Side-chain changes in a minibinder against a cAMP-binding domain

Target sequence: MIDPDAFIQRLNRTKTLSQKLSTALMSGLKINKYEANETFVSPGNFATAIYFIQTGLVRGAIEGPKEKNTTWFKQEGDLIVPQGIFNQQPSEEYISVMLNTTLLAIPLIHIQKVLESNPELIELIIFLIAESKQESHYREKLLRMPTAKDRYKFLMKNEDYILKRIPQYFIASYINVSKETFSRLHKRRSY

Starting binder sequence: FSRRVRDELKEASPRNIRKSRRIIKDFRDAVAAAGGPSEEIRRKLRRDIRRLLIEMVEAVDRIV

Predicted structure:
């Protein structure tokens, strides 16, 4: 079940696209399927596409002293604009799928080709970069909260789907608490 | 986004669109002068677009 129109609609929420530009971008669309727990971007590698999550669940993570620490989650309908894709910087993070996942991809090389005839694409790219930067600020704010309870409450208020869909181990990593601490906080959340 | 950030992003858009148009115009002029595209002319176009994207990331990082 592939829905390129959903991808276009999501891009339009970032910045309105003409029909001409939408058609040009979608002409290079690729479909990438991954099995649960596959990693498709690793630290030191250059990301090659922007993505839309058709089905599945995706997370970003960085290497920690003992384990990988989750930095973000995204679900169906979300965009993935990988770190460094537009400025030729290698990724500092892993990007992995948590479920069997289907991504719609627009390769960077195709974006650059569309730019060759469509300078107005610049506007979308500016807003995609800005949106991605804003998303990283969100997690920094969460981690600055002084107690595990405050971080859990912030998560519950702002990203409820994570509590419903993500295994507790990964959520604990995301808010930087032990599995045991998370389990205790989660057990009492209905209050 | 804050109002300030939104205003700054909106101002960056036309500046970078003008840069992109200039790159494309220079490419088209070079193709016309040479009587067709060459790999050298296409490499310059790709290089110029790549450089513009790098500059845009740096600019957005200062805004956001």

The target is a cAMP-binding domain of the kind found in CRP and in regulatory subunits of cAMP-dependent protein kinases. The binder's two helices cover target Leu115, Pro119, Ile122, Ile125, Ile126, Ile129 and Ala130, a nonpolar patch bordered by charged residues and the Phe86–Gln88 loop. All structures and binding outcomes here are computed, not measured.

Each variant is compared with the parent sequence, the best design so far. Residues belong to the binder unless marked as the target's.

Problem: Is any binding penalty predicted from Val31→Ala?

Solution: None, and no bonus either. Neither side chain at this first-helix position keeps contact with the target, so trimming it probably costs the interface little. The parent stays.

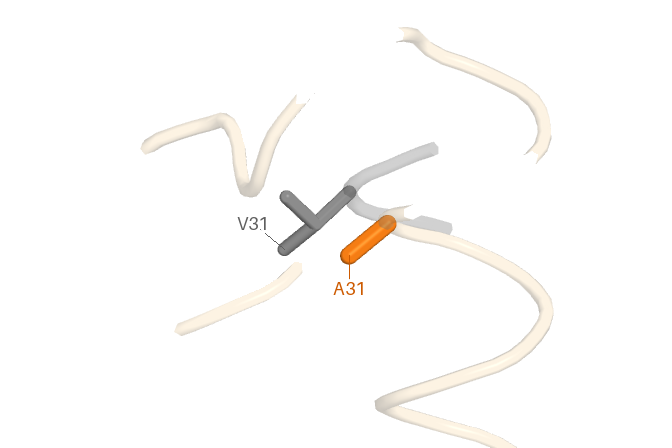
Val31→Ala, with no target residue near enough to draw; close-ups show old side chains in gray, new ones in orange and target residues in blue. Each close-up shows one of several predicted models, with close polar atoms joined by dashes; only those that persist from model to model count as bonds in the text.

Problem: Tighter or looser predicted binding after Leu9→Ile/Ala12→Phe?

Solution: Much looser, so the parent stays. Ile9 meets target Phe127 and Ala130 as leucine does. Ala12 grazes target Ile126, but Phe12 finds no steady partner, and Leu53 loses target Phe86. The branched isoleucine or the bulky ring may unsettle the first helix's fit.

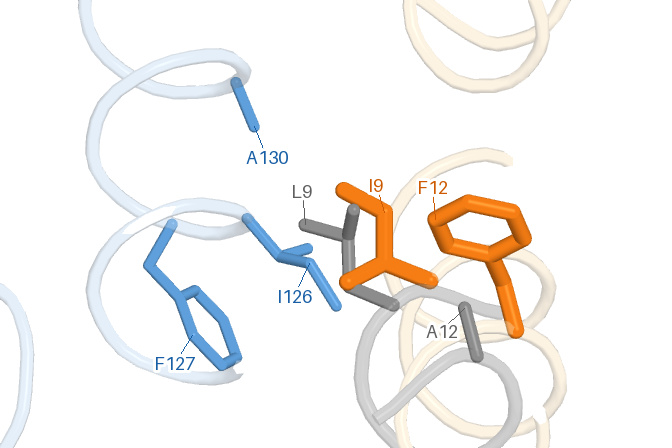
Leu9→Ile/Ala12→Phe with target Ile126, Phe127 and Ala130.

Problem: Would Ala12→Tyr/Arg50→His make a stronger or weaker binder in the model?

Solution: Weaker, and neither change is kept. Tyr12 rests more fully against target Ile126, and His50, in the second helix, retains arginine's contact with target Gln88. However, Ile17 shifts from target Ile122 to Glu123, perhaps a poor trade for a nonpolar side chain.

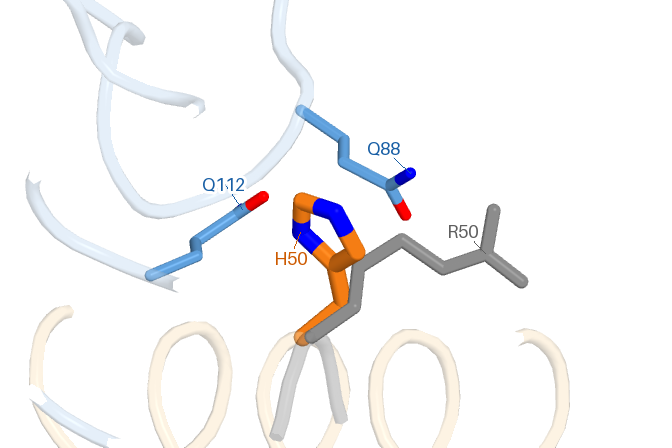
Arg50→His with target Gln88 and Gln112.

Problem: Does Glu11→Ala carry a predicted penalty?

Solution: No, it brings a large bonus, and this variant becomes the parent. Neither residue holds the target, but Ser13 gains a hydrogen bond to target Glu123 and Ser20 to the backbone of target Pro119, while Ile17 and Met56 lose some packing. The benefit seems indirect: alanine favors helices, and less negative charge may suit the target's glutamates.

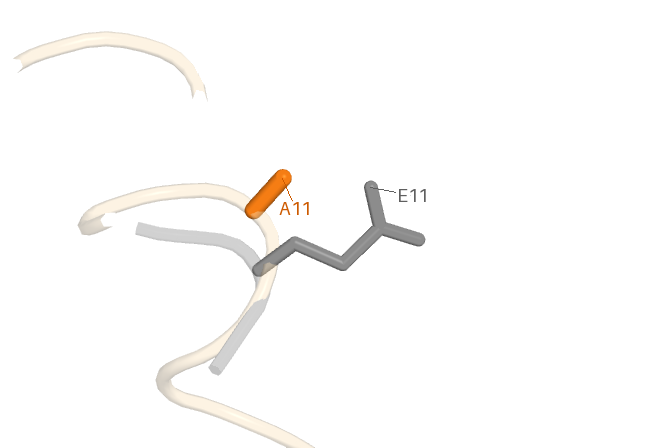
Glu11→Ala, with no target residue near enough to draw.

Problem: Is binding expected to tighten or loosen with Ser20→Met/Arg50→Asn/Ile54→Ala?

Solution: It tightens, and all three changes enter the parent. Met20 gives up serine's hydrogen bond but reaches target Leu115 as well as Pro119 and Ile122, a good setting for a flexible nonpolar chain. Asn50 adds hydrogen bonds to target Gln112 and, through the backbone, Gln88. Ala54 still touches target Asn87 and forms a backbone hydrogen bond with target Phe86. The individual contributions cannot be separated.

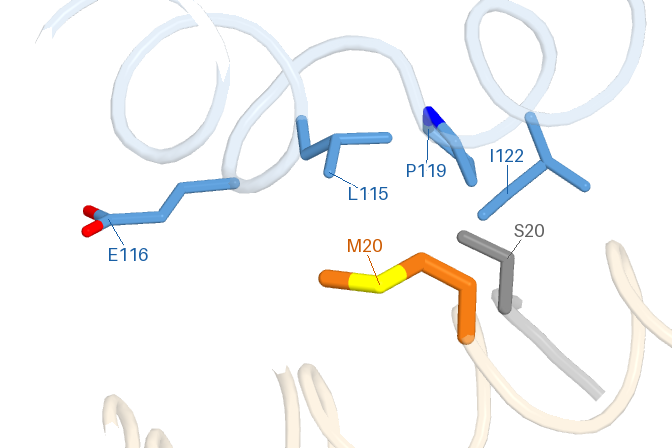
Ser20→Met with target Leu115, Glu116, Pro119 and Ile122.

Problem: With Ile24→Leu, is the predicted binder stronger or weaker?

Solution: Neither, and the parent stays. Both isomers lie against target Glu116 and Pro119, suggesting that exact shape matters little here.

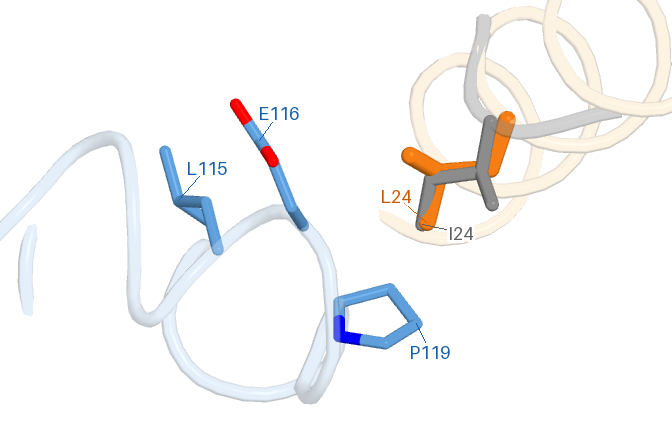
Ile24→Leu with target Leu115, Glu116 and Pro119.

Problem: Any computed penalty from Arg21→Leu/Ala54→Trp?

Solution: Yes, a large one, so the parent stays. In the parent, Arg21 touches target Pro119 and Ala54 sits against the target loop. The variant cannot be placed reliably, so its contacts are unknown. Tryptophan may crowd the loop, though Leu21 could also be responsible.

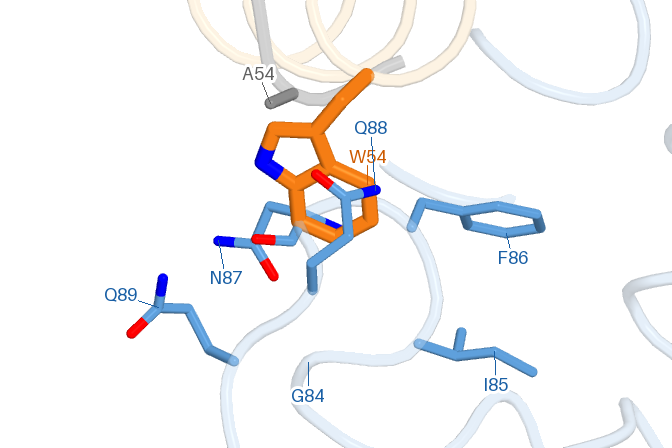
Ala54→Trp, overlaid on the parent's pose, with target residues Gly84 through Gln89.

Problem: Tighter or looser modelled binding after Arg46→Ala?

Solution: Neither, really. Arg46, in the second helix, only brushes target Ile109 and Gln112, so alanine's loss of contact probably sacrifices little. The parent stays.

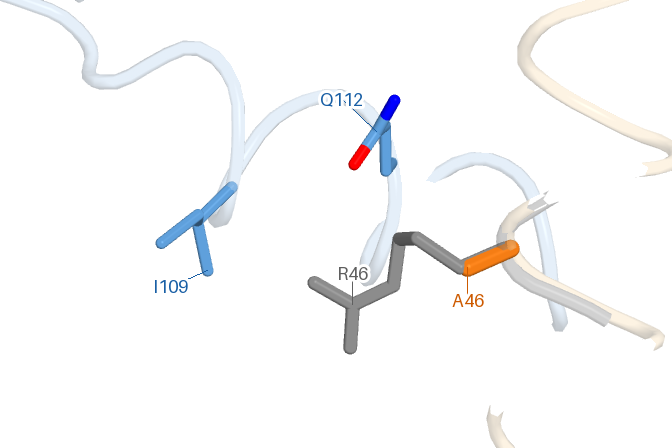
Arg46→Ala with target Ile109 and Gln112.

Problem: Would you expect a stronger or weaker binder from Ser13→Lys/Arg46→Glu?

Solution: Weaker, by prediction, and the parent stays. Lys13 replaces serine's hydrogen bond to target Glu123 with a salt bridge, but Glu46 finds no partner and Ile17 loses target Pro119. Since removing Arg46 is tolerated, the cause may be lysine's length or the new negative charge near target Glu116.

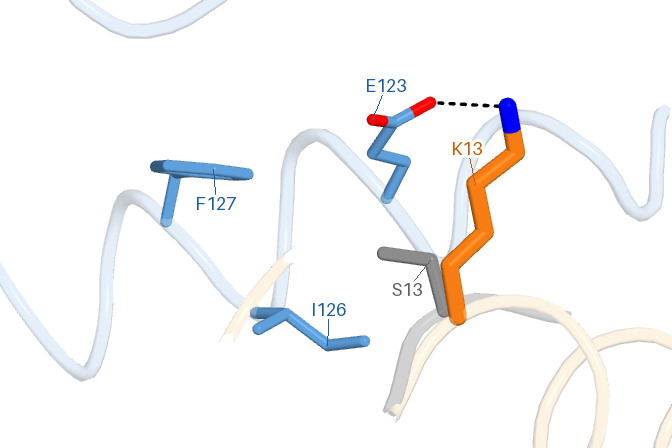
Ser13→Lys with target Glu123, Ile126 and Phe127.

Problem: Is a penalty predicted for Lys10→Asp/Ile17→Arg/Ala54→Asp?

Solution: Yes, a large one, and nothing is kept. Asp10 pairs with target Lys15, whereas lysine only grazes target Phe127. Arg17 pairs with target Glu123 but abandons isoleucine's contacts with target Pro119 and Ile122. Asp54 loses the backbone bond to target Phe86 and scarcely reaches Asn87. The salt bridges apparently cannot repay the lost packing and hydrogen bonds.

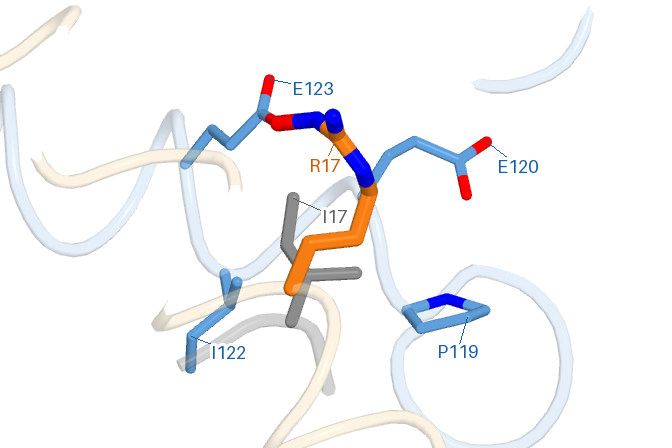
Ile17→Arg with target Pro119, Glu120, Ile122 and Glu123.

Problem: Does predicted binding tighten or loosen after Ser2→Thr/Pro14→Arg?

Solution: It tightens, making this variant the parent. Neither position holds the target before or after. Val60 gains target Ile126 while other contacts lapse, including Ser13's hydrogen bond, so contacts do not explain the gain. Replacing a proline within the first helix may steady it, but that change is not tested alone.

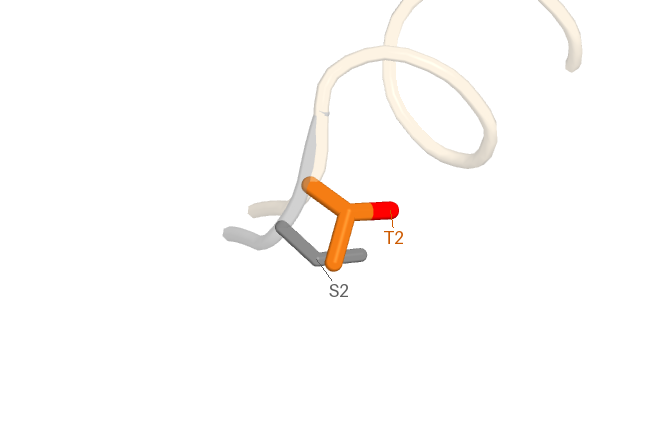
Ser2→Thr, with no target residue near enough to draw.

Problem: Stronger or weaker as a modelled binder with Ile24→Thr?

Solution: Comparable, so the parent stays. The smaller, polar threonine loses target Pro119 and only skims Glu116, suggesting that this position contributes little.

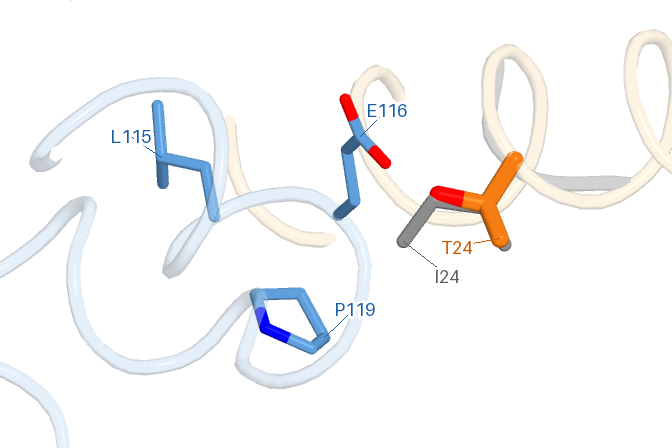
Ile24→Thr with target Leu115, Glu116 and Pro119.

Problem: Any predicted cost to Phe1→Leu/Arg46→Ala?

Solution: None, and no gain; the parent stays. At the binder's tip, Leu1 keeps target Gln134 but loses Ala130. In this parent, Arg46 hydrogen-bonds to target Gln112 and forms a salt bridge with target Glu116. Alanine does neither, so those bonds look dispensable, although Arg6's new contact with target Phe127 may compensate.

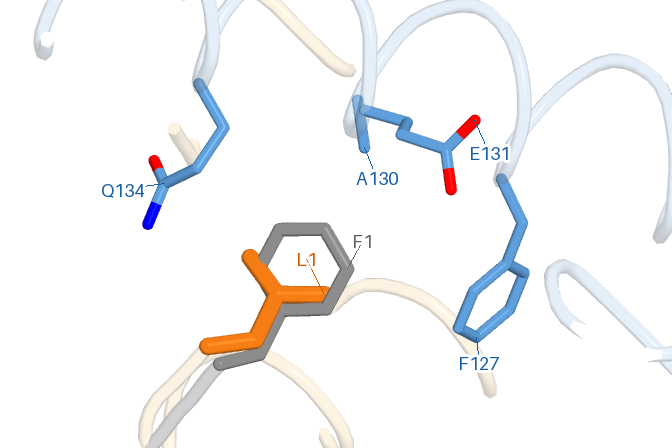
Phe1→Leu with target Phe127, Ala130, Glu131 and Gln134.

Problem: Tighter or looser computed binding after Arg6→Phe/Leu45→Phe?

Solution: Neither, and the parent stays. Phe6 settles against target Phe127, which arginine only grazes, while Phe45 meets target Glu116 as leucine does. Lys10 also gains a salt bridge to target Glu123. These additions may be too exposed to help.

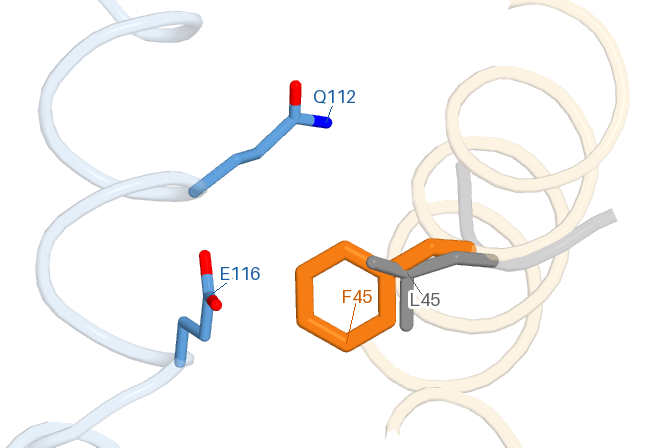
Leu45→Phe with target Gln112 and Glu116.

Problem: Would Asn16→Tyr/Arg46→Ser/Ala54→Tyr give a stronger or weaker predicted binder?

Solution: A comparable one, so the parent stays. Tyr16 leans on target Ile126, which asparagine hardly reaches, while Ser46 drops arginine's bonds and Leu53 loses target Phe86. Tyr54 keeps alanine's contact with target Asn87, so bulk alone seems an insufficient explanation for the tryptophan variant's result.

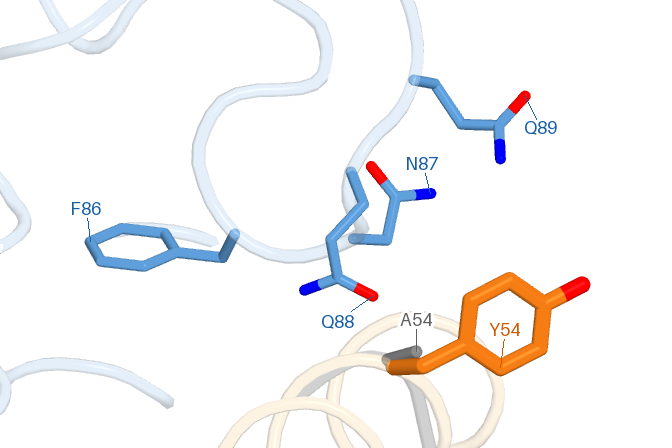
Ala54→Tyr with target Phe86, Asn87, Gln88 and Gln89.

Problem: Any modelled penalty from Arg28→Gly/Arg46→Gly/Asp61→Leu?

Solution: None, nor a bonus, and the parent stays. Position 28 has no target partner either way, and Gly46 loses arginine's bonds. Leu61, late in the second helix, swaps a salt bridge with target Lys133 for packing against it, which lysine's long hydrocarbon stem plausibly allows.

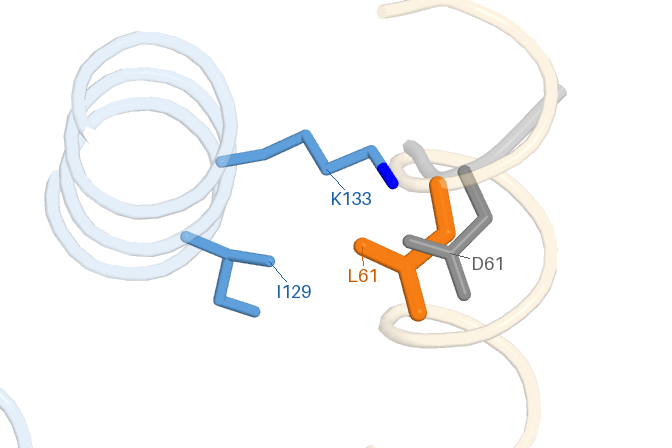
Asp61→Leu with target Ile129 and Lys133.

Problem: Tighter or looser predicted binding after Ile17→Val/Arg21→Glu/Asp61→Glu?

Solution: Neither, really, so the parent stays. Val17 loses target Glu120 but keeps Pro119 and Ile122, probably the contacts that matter. Glu21 touches target Pro119 as arginine does, and Glu61 loses the salt bridge to target Lys133.

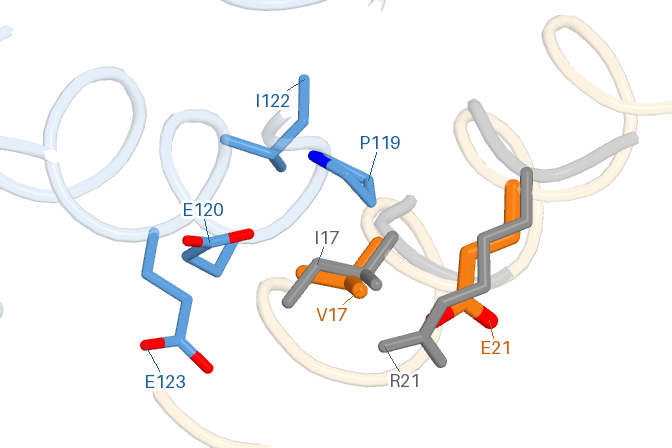
Ile17→Val/Arg21→Glu with target Pro119, Glu120, Ile122 and Glu123.

The best design carries Ser2→Thr/Glu11→Ala/Pro14→Arg/Ser20→Met/Arg50→Asn/Ile54→Ala. It is predicted to bind far better than the start, with a confidently modelled interface.

Final binder sequence: FTRRVRDELKAASRRNIRKMRRIIKDFRDAVAAAGGPSEEIRRKLRRDINRLLAEMVEAVDRIV

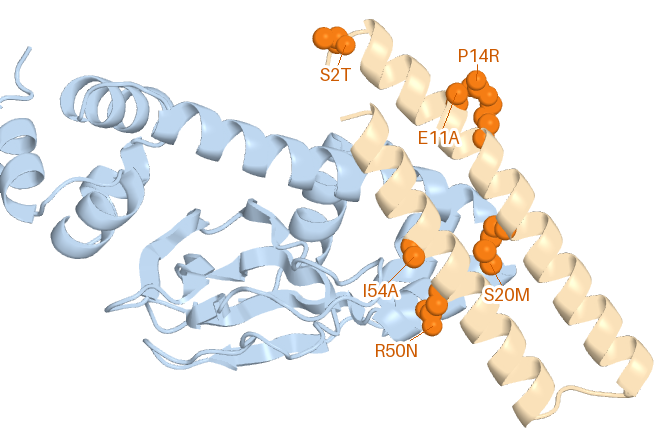
The final complex, with the target pale blue, the binder pale orange and side chains that differ from the start as orange spheres.

The predictions favor nonpolar coverage of the target's patch. Leu9 meets target Ile126, Phe127 and Ala130; isoleucine or valine at 17 and methionine at 20 cover target Pro119 and Ile122. Leu53, Met56, Val57 and Val60 span target Phe86, Ile122, Ile125, Ile126 and Ile129, though they are never varied. Near the target loop, the favored combination includes hydrogen-bonding Asn50 and small Ala54. Away from the interface, the predictions favor Ala11 and, jointly, Thr2 and Arg14.

Positions 24, 46 and 61 appear tolerant, and extra salt bridges bring no evident reward. The combinations to avoid include rings at 12, Lys13 with Glu46, Arg17 with Asp10 and Asp54, and Leu21 with Trp54, although none of these predicted losses can be pinned on a single change.